Nanobody design against subunit IIA of the bacterial lactose-specific PTS transporter

The target, PTS system lactose-specific transporter subunit IIA: MEKYEQIAFQIISNVGMAKSTFMEAISKSKEGNYTDADNLLKEGNQYLIDGHKVHKDLIQEEAKGESIPMNLLLVHAEDQLMSSEIIKEMAKELIYIHKHYKNN

The starting nanobody, numbered sequentially along its chain: QVQLVESGGGLVQAGGSLRLSCAASGFTSRINAMWWYRQAPGKEREWVAAIFISDGFKWYADSVKGRFTISRDNAKNTVYLQMNSLKPEDTAVYYCNVGTPIPGGPLQEYWGQGTQVTVSA

All structures and effects described here are computed predictions, unverified by experiment.

In trial 1, with F52N/T100S/I102L/P103E, predicted affinity fell sharply, and the model could not place the binder reliably. In the starting design, CDR2 Phe52 had packed on target Phe9 and Ile12, and CDR3 Pro103 on target Gln46 and Tyr47, while Thr100 and Ile102 only grazed the surface. Making both packing residues polar may have been costly, but the four mutations could not be separated.

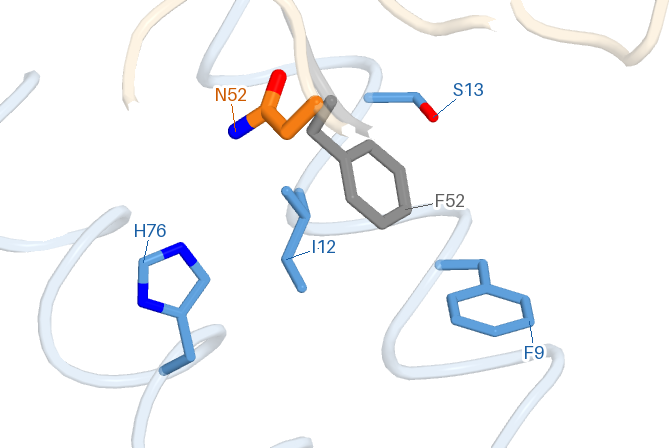
F52N laid onto the parent's pose near target Phe9, Ile12, Ser13 and His76, with the old side chain gray, the new one orange and target residues blue. In every panel, a dashed line is a polar contact in that particular model; the description keeps to bonds found in a majority of the models.

For the F52D/F57Y variant in trial 2, modelled affinity held steady, and the parent was kept. The pose shifted: binder Asp52 left target Phe9, stayed against Ile12 and hydrogen-bonded to His76. Binder Tyr57 retained target His76 but lost Leu73. The new bond, together with packing by binder Ala33 on target Phe9, may have offset the missing phenyl ring at 52.

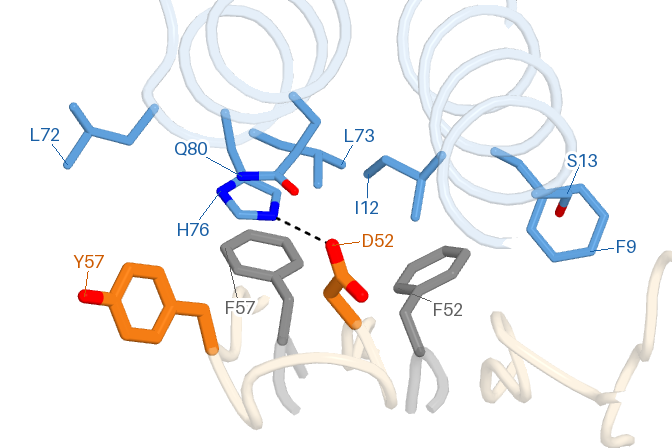
F52D/F57Y with target Phe9, Ile12, Leu73 and His76.

When F57L/P103A went into the binder in trial 3, predicted affinity rose, and this variant became the parent. In CDR2, Leu57 kept target His76 but no longer reached Leu73. In CDR3, Ala103 preserved the packing on target Gln46 and Tyr47 and added a backbone hydrogen bond to Tyr47. Alanine has the backbone NH that proline lacks, a plausible source of the gain, although neither mutation was tried alone.

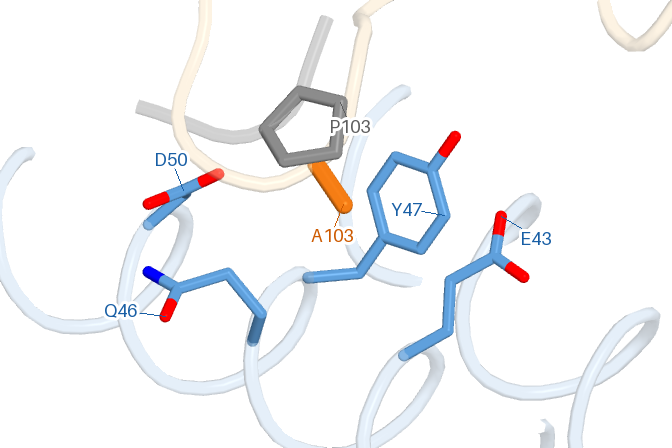
P103A with target Glu43, Gln46, Tyr47 and Asp50.

After R30Q/S54I/G104E in trial 4, the binder was expected to bind far more loosely, and no credible complex emerged. CDR1 Arg30 had hydrogen-bonded to target Ser20 and Thr21 and formed a salt bridge with Glu24, which neutral glutamine could not reproduce. Binder Ser54 had sat against target Gly16, and the backbone of binder Gly104 had bonded to target Asp50. Crowding at 54 or acid-to-acid repulsion at 104 could also have contributed.

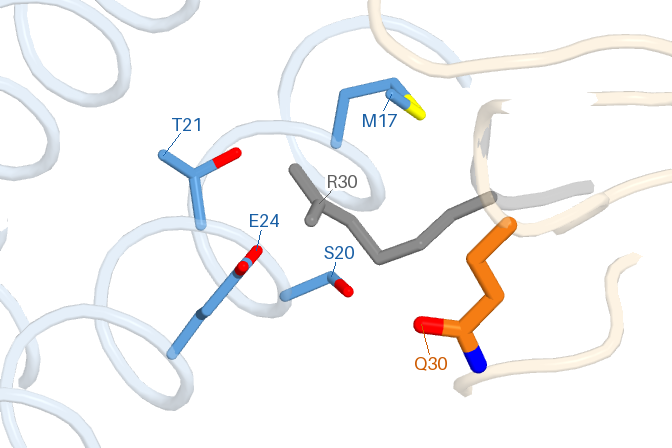
R30Q laid onto the parent's pose near target Ser20, Thr21 and Glu24.

Introducing T100M/I102M/A103F in trial 5 gave a decline in predicted binding. These bulky CDR3 residues bought little: Met100 only brushed target Met17, where threonine had packed, and Met102 remained peripheral. Binder Phe103 still lay on target Gln46 and Tyr47, but the backbone bonds from binder positions 101 and 103 to Tyr47 disappeared. The loop's fit seemed to matter more than added hydrophobic surface.

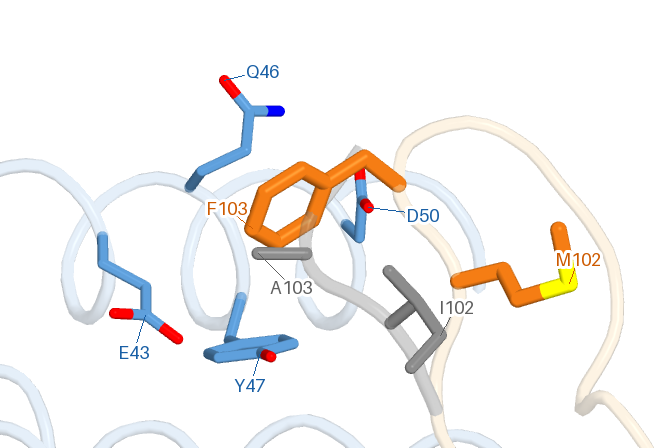
A103F/I102M with target Gln46, Tyr47 and Asp50.

The S54D/L57F/T100N change in trial 6 appeared to help in the model, and it was carried forward. Binder Asp54 exchanged serine's contact with target Gly16 for a salt bridge to Lys19. The restored Phe57 again spanned target Leu73 and His76, and nearby binder Trp59 gained packing on target Asn71 and Leu72. Binder Asn100 gave up target Met17 and found no stable partner. Charge pairing and fuller aromatic coverage in CDR2 were the likeliest explanations.

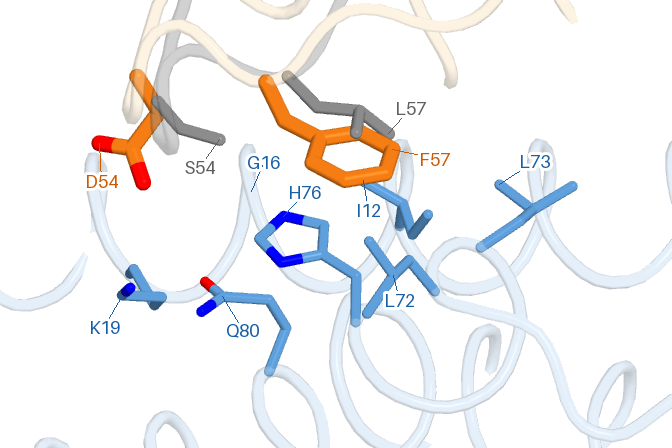
L57F/S54D with target Gly16, Lys19, Leu73 and His76.

With F52V/D54L/A103L/G104R in trial 7, expected affinity dropped steeply, and the binding mode was unresolved. Valine offered less surface than binder Phe52 had spread over target Phe9, Ile12 and Ser13, and Leu54 could not pair with target Lys19. Two small CDR3 residues also became bulky. Arginine at 104 might have complemented target Asp50, but any such benefit did not rescue the combination.

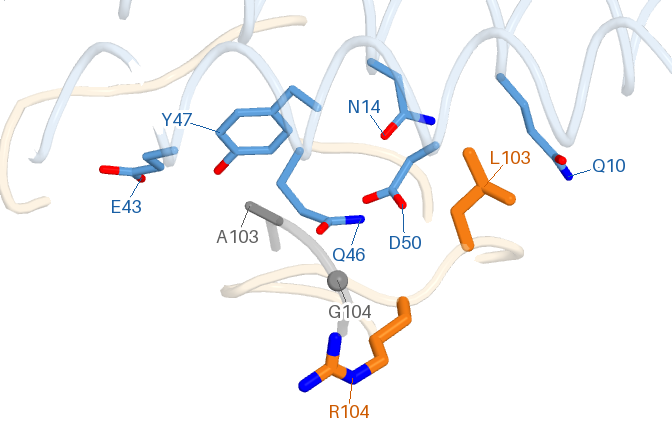
A103L/G104R laid onto the parent's pose near target Gln46, Tyr47 and Asp50.

For the D54Y/F57L/I102L/G104A variant in trial 8, computed affinity declined greatly. In a shifted pose, binder Tyr54 packed on target Gly16, Lys19 and Ser20 but could form no salt bridge. Binder Leu57 lost target Leu73, and Trp59 came away from target Asn71 and Leu72. In CDR3, Ala104 lacked glycine's bond to target Asp50, while Leu102 gained a backbone bond to target Gln10. The mutations had largely undone the CDR2 contacts gained in trial 6, which may explain the loss.

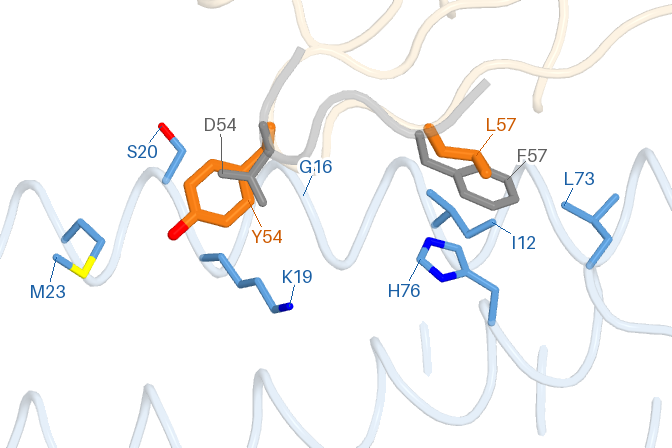
F57L/D54Y with target Gly16, Lys19, Ser20, Leu73 and His76.

When S29V/D54S/P101K/A103P was put into the binder in trial 9, predicted affinity fell a long way. Binder Lys101 hydrogen-bonded to target Asn14 and formed a salt bridge with Asp50, but abandoned proline's packing on Ser13 and Met17. Binder Ser54 lost the bridge to target Lys19, and Trp35 lost target Phe9. Binder Pro103 added contact with target Glu43, while Val29 stayed out of the interface. The new polar contacts apparently did not cover the losses.

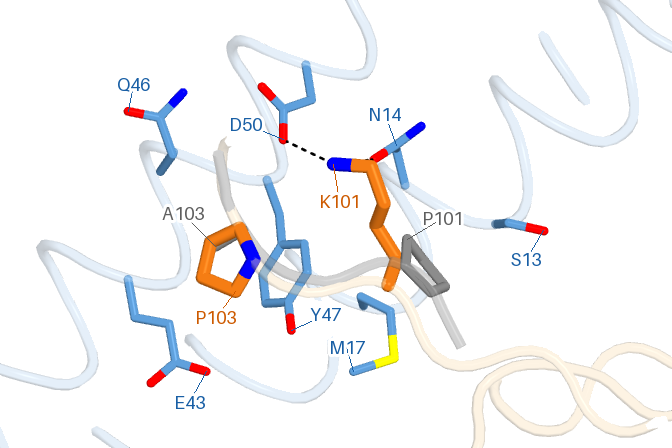
P101K/A103P with target Asn14, Met17, Glu43, Tyr47 and Asp50.

After R30K/I102G in trial 10, the binder was predicted to bind more loosely. Binder Lys30 traded arginine's hydrogen bonds to target Gly16 and Ser20 for packing on Met17 and a salt bridge with Glu24. Binder Gly102 made backbone bonds to target Ser13 and Asn14, where isoleucine had contributed little. However, neighbouring Pro101 lost its packing on those same residues and its bond to target Tyr47, so the exchange may have cost more than it returned.

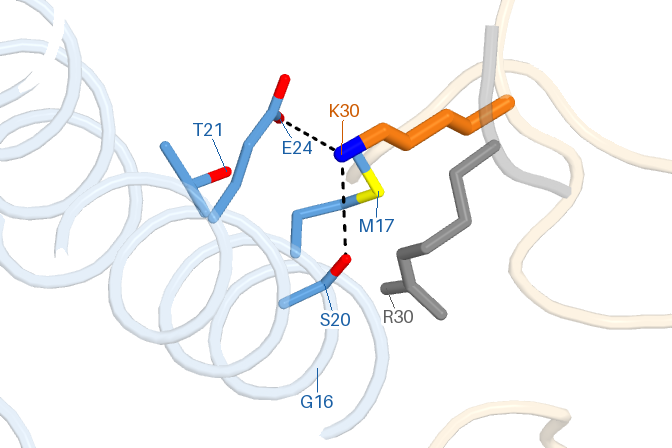
R30K with target Gly16, Met17, Ser20 and Glu24.

Introducing F52E/D55T/I102M/A103Q in trial 11 produced a large decline in predicted binding, with no dependable pose. The mutations placed a charge where binder Phe52 had covered hydrophobic target residues, removed the Asp55 carboxylate that bonded to target His76, and changed two CDR3 side chains near target Tyr47. An acid at 52 had been tolerated in trial 2, so charge there was not a sufficient explanation.

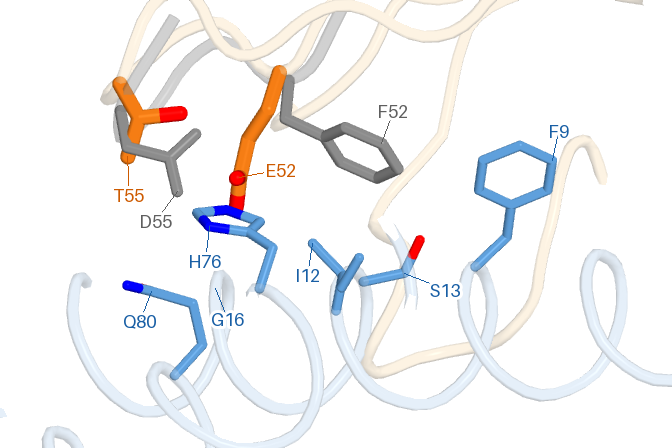
F52E/D55T laid onto the parent's pose near target Phe9, Ile12 and His76.

The N32S/D54A/P101K/A103P change in trial 12 seemed to hurt predicted affinity. Binder Lys101 again paired with target Asp50 at the expense of Ser13 and Met17, and Pro103 again reached target Glu43. In CDR1, the shorter Ser32 kept target Met17 but lost asparagine's hydrogen bonds to Ser13. Binder Ala54 rested on target Gly16 without the bridge to Lys19. As in trial 9, the lysine's new contacts apparently failed to repay those surrendered.

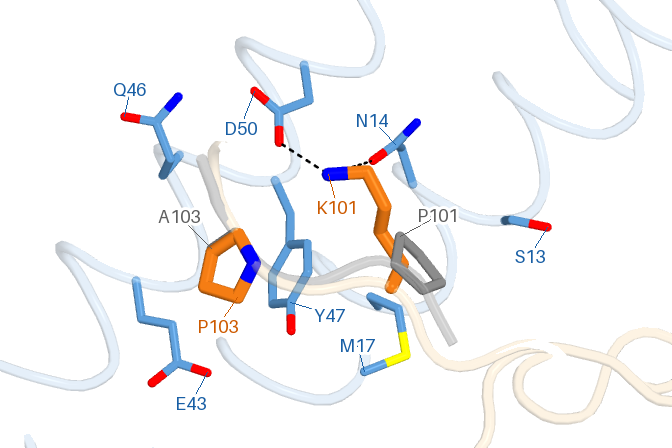
P101K/A103P with target Ser13, Asn14, Met17, Tyr47 and Asp50.

With D55F/W59M/P101S in trial 13, modelled affinity decreased severely, and the binder's placement became uncertain. Binder Trp59 had covered target Phe9, Asn71, Leu72 and Leu73 and hydrogen-bonded to Glu5, a combination that flexible methionine was unlikely to match. Binder Asp55's bond to target His76 and Pro101's ring against target Met17 and Tyr47 were removed too, so no single cause could be identified.

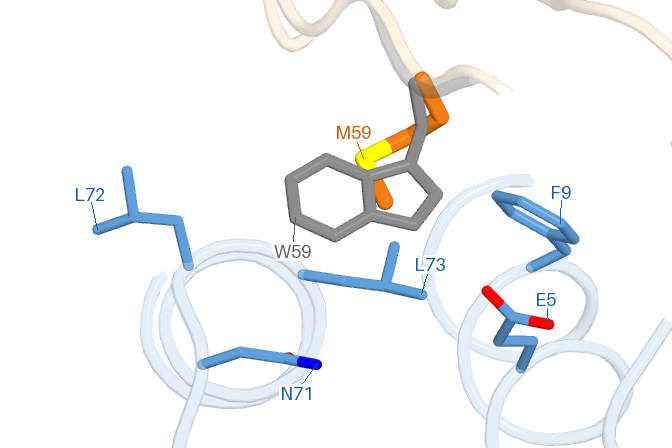
W59M laid onto the parent's pose near target Glu5, Phe9, Asn71, Leu72 and Leu73.

For the S29F/R30K/A33S/I102G variant in trial 14, predicted affinity improved, making it the new parent. Binder Lys30 packed on target Met17 in place of arginine's bonds to Gly16 and Ser20. Binder Gly102 made backbone hydrogen bonds to target Gln10, Ser13 and Asn14, and the backbones of Asn100 and Ala103 also engaged Ser13. In CDR2, Asp54 now bonded to target Ser20 instead of Lys19, and Phe57 added target Ile12.

Since R30K/I102G alone had fared worse in trial 10, the difference lay with S29F/A33S. Neither of these CDR1 residues made steady contact with the target. They may have influenced how the loops settled, but the contacts did not reveal a mechanism.

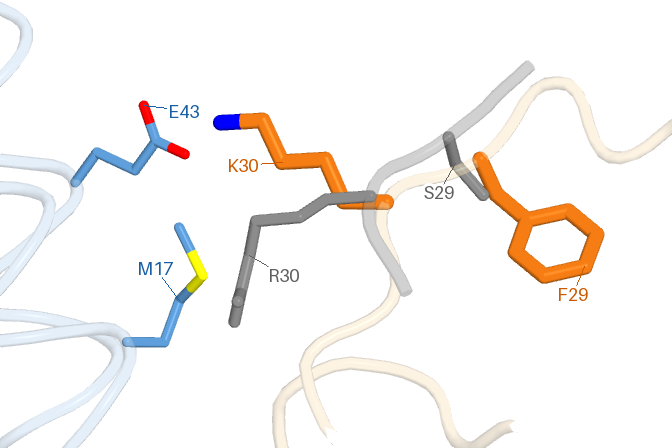
R30K/S29F near target Met17 and Glu43, with the old binder laid onto the new pose.

When F52I/F57K/A103R/G104E entered the binder in trial 15, expected affinity fell heavily, and the model found no convincing arrangement. Both CDR2 phenyl rings were gone, and charged Lys57 replaced a residue that had packed on target Ile12, Leu73 and His76. Long, charged side chains also arrived at binder 103, whose backbone had bonded to target Ser13, and at 104, near target Phe9. Lost packing and a disturbed CDR3 were both plausible causes.

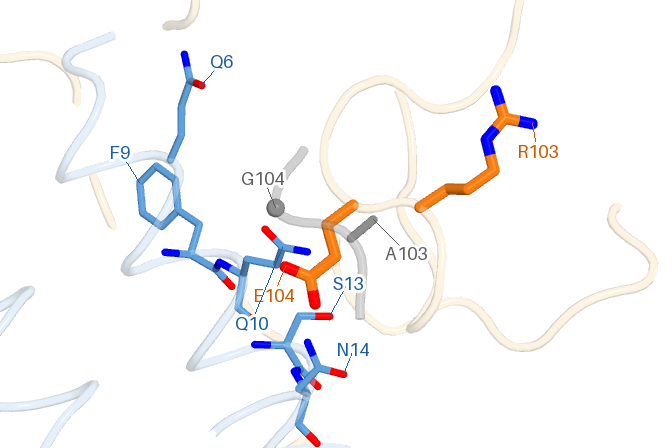
A103R/G104E laid onto the parent's pose near target Phe9, Gln10 and Ser13.

After D54A/G102L/A103P in trial 16, the binder was predicted to bind much more weakly. Binder Ala54 kept target Gly16 but could not hydrogen-bond to Ser20. Binder Leu102 and Pro103 lost the backbone bonds to the target's Gln10–Asn14 stretch and returned to the Tyr47 region, as in the starting design. This suggested that the parent's CDR3 arrangement relied on glycine's flexibility at 102, a free NH at 103, or both.

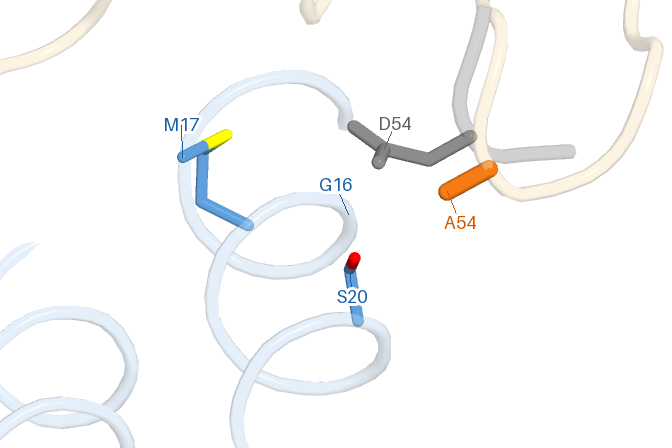
D54A with target Gly16, Met17 and Ser20.

Introducing F57H/N100S in trial 17 brought a steep decline in computed binding. Binder His57 hydrogen-bonded to target His76 but gave up Ile12 and Leu73, and Ser100 lost the backbone bond to target Ser13. Binder Asp54 and Asp55 also lost their bonds to target Ser20 and His76. The smaller, more polar ring may have unsettled CDR2, although N100S could have shared the responsibility.

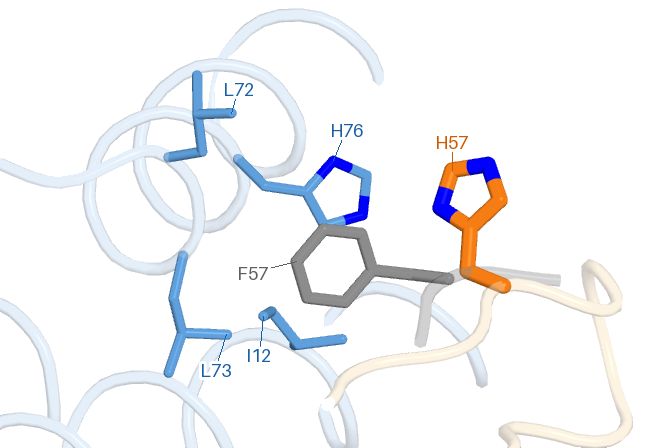
F57H with target Ile12, Leu72, Leu73 and His76.

The D54P/G104P change in trial 18 appeared strongly harmful in the model. Binder Pro54 lost both target Gly16 and Ser20. Binder Pro104 packed on target Phe9 and Gln10, which glycine had only skimmed, but nearby Gly102 lost its backbone bond to target Ser13. Proline's rigidity may have pulled either loop away from its preferred shape.

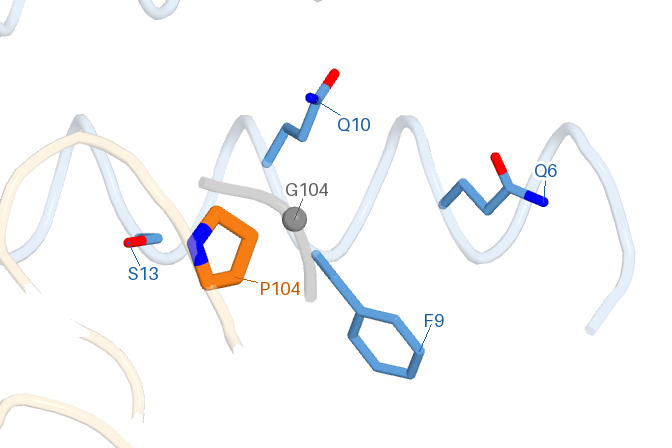
G104P with target Gln6, Phe9, Gln10 and Ser13.

The best design was that of trial 14, carrying S29F/R30K/A33S/S54D/T100N/I102G/P103A relative to the start. Its predicted binding was far better than the starting nanobody's, and its interface was modelled with confidence.

Its sequence: QVQLVESGGGLVQAGGSLRLSCAASGFTFKINSMWWYRQAPGKEREWVAAIFIDDGFKWYADSVKGRFTISRDNAKNTVYLQMNSLKPEDTAVYYCNVGNPGAGGPLQEYWGQGTQVTVSA

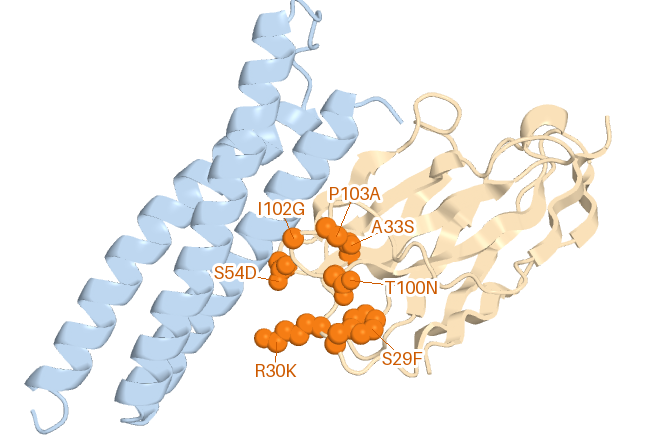
The whole final complex, with the target pale blue, the binder pale orange and side chains that differ from the start as orange spheres.

The predictions favored aromatic coverage of the target's hydrophobic patch. Binder Trp35, framework Trp47, Phe52 and Trp59 gathered around target Phe9, while Phe52, Phe57 and Trp59 together covered Ile12, Leu72 and Leu73. Aspartates suited the polar edge, with binder Asp54 reaching target Ser20 or Lys19 and Asp55 bonding to target His76. Along the target helix, the favored design used binder Asn32 and the backbone of Asn100, Gly102 and Ala103 to bond to Ser13, with Gly102 also engaging Gln10 and Asn14. Binder Pro101 packed on target Met17 and Tyr47, and Lys30 on Met17. Lys30 and Gly102 were favored only alongside Phe29 and Ser33, so those four are best kept together.

The predictions disfavored removing either aspartate, replacing Pro101 or Gly104, putting anything larger than alanine at 103, and placing histidine or lysine at 57. Leucine at 57 and the Asp52/Tyr57 pair were tolerated in earlier backgrounds. Because every trial combined mutations, these preferences remain inferences, but they point to an aromatic core, acidic residues at its edge and a compact CDR3 whose backbone lies against the target helix.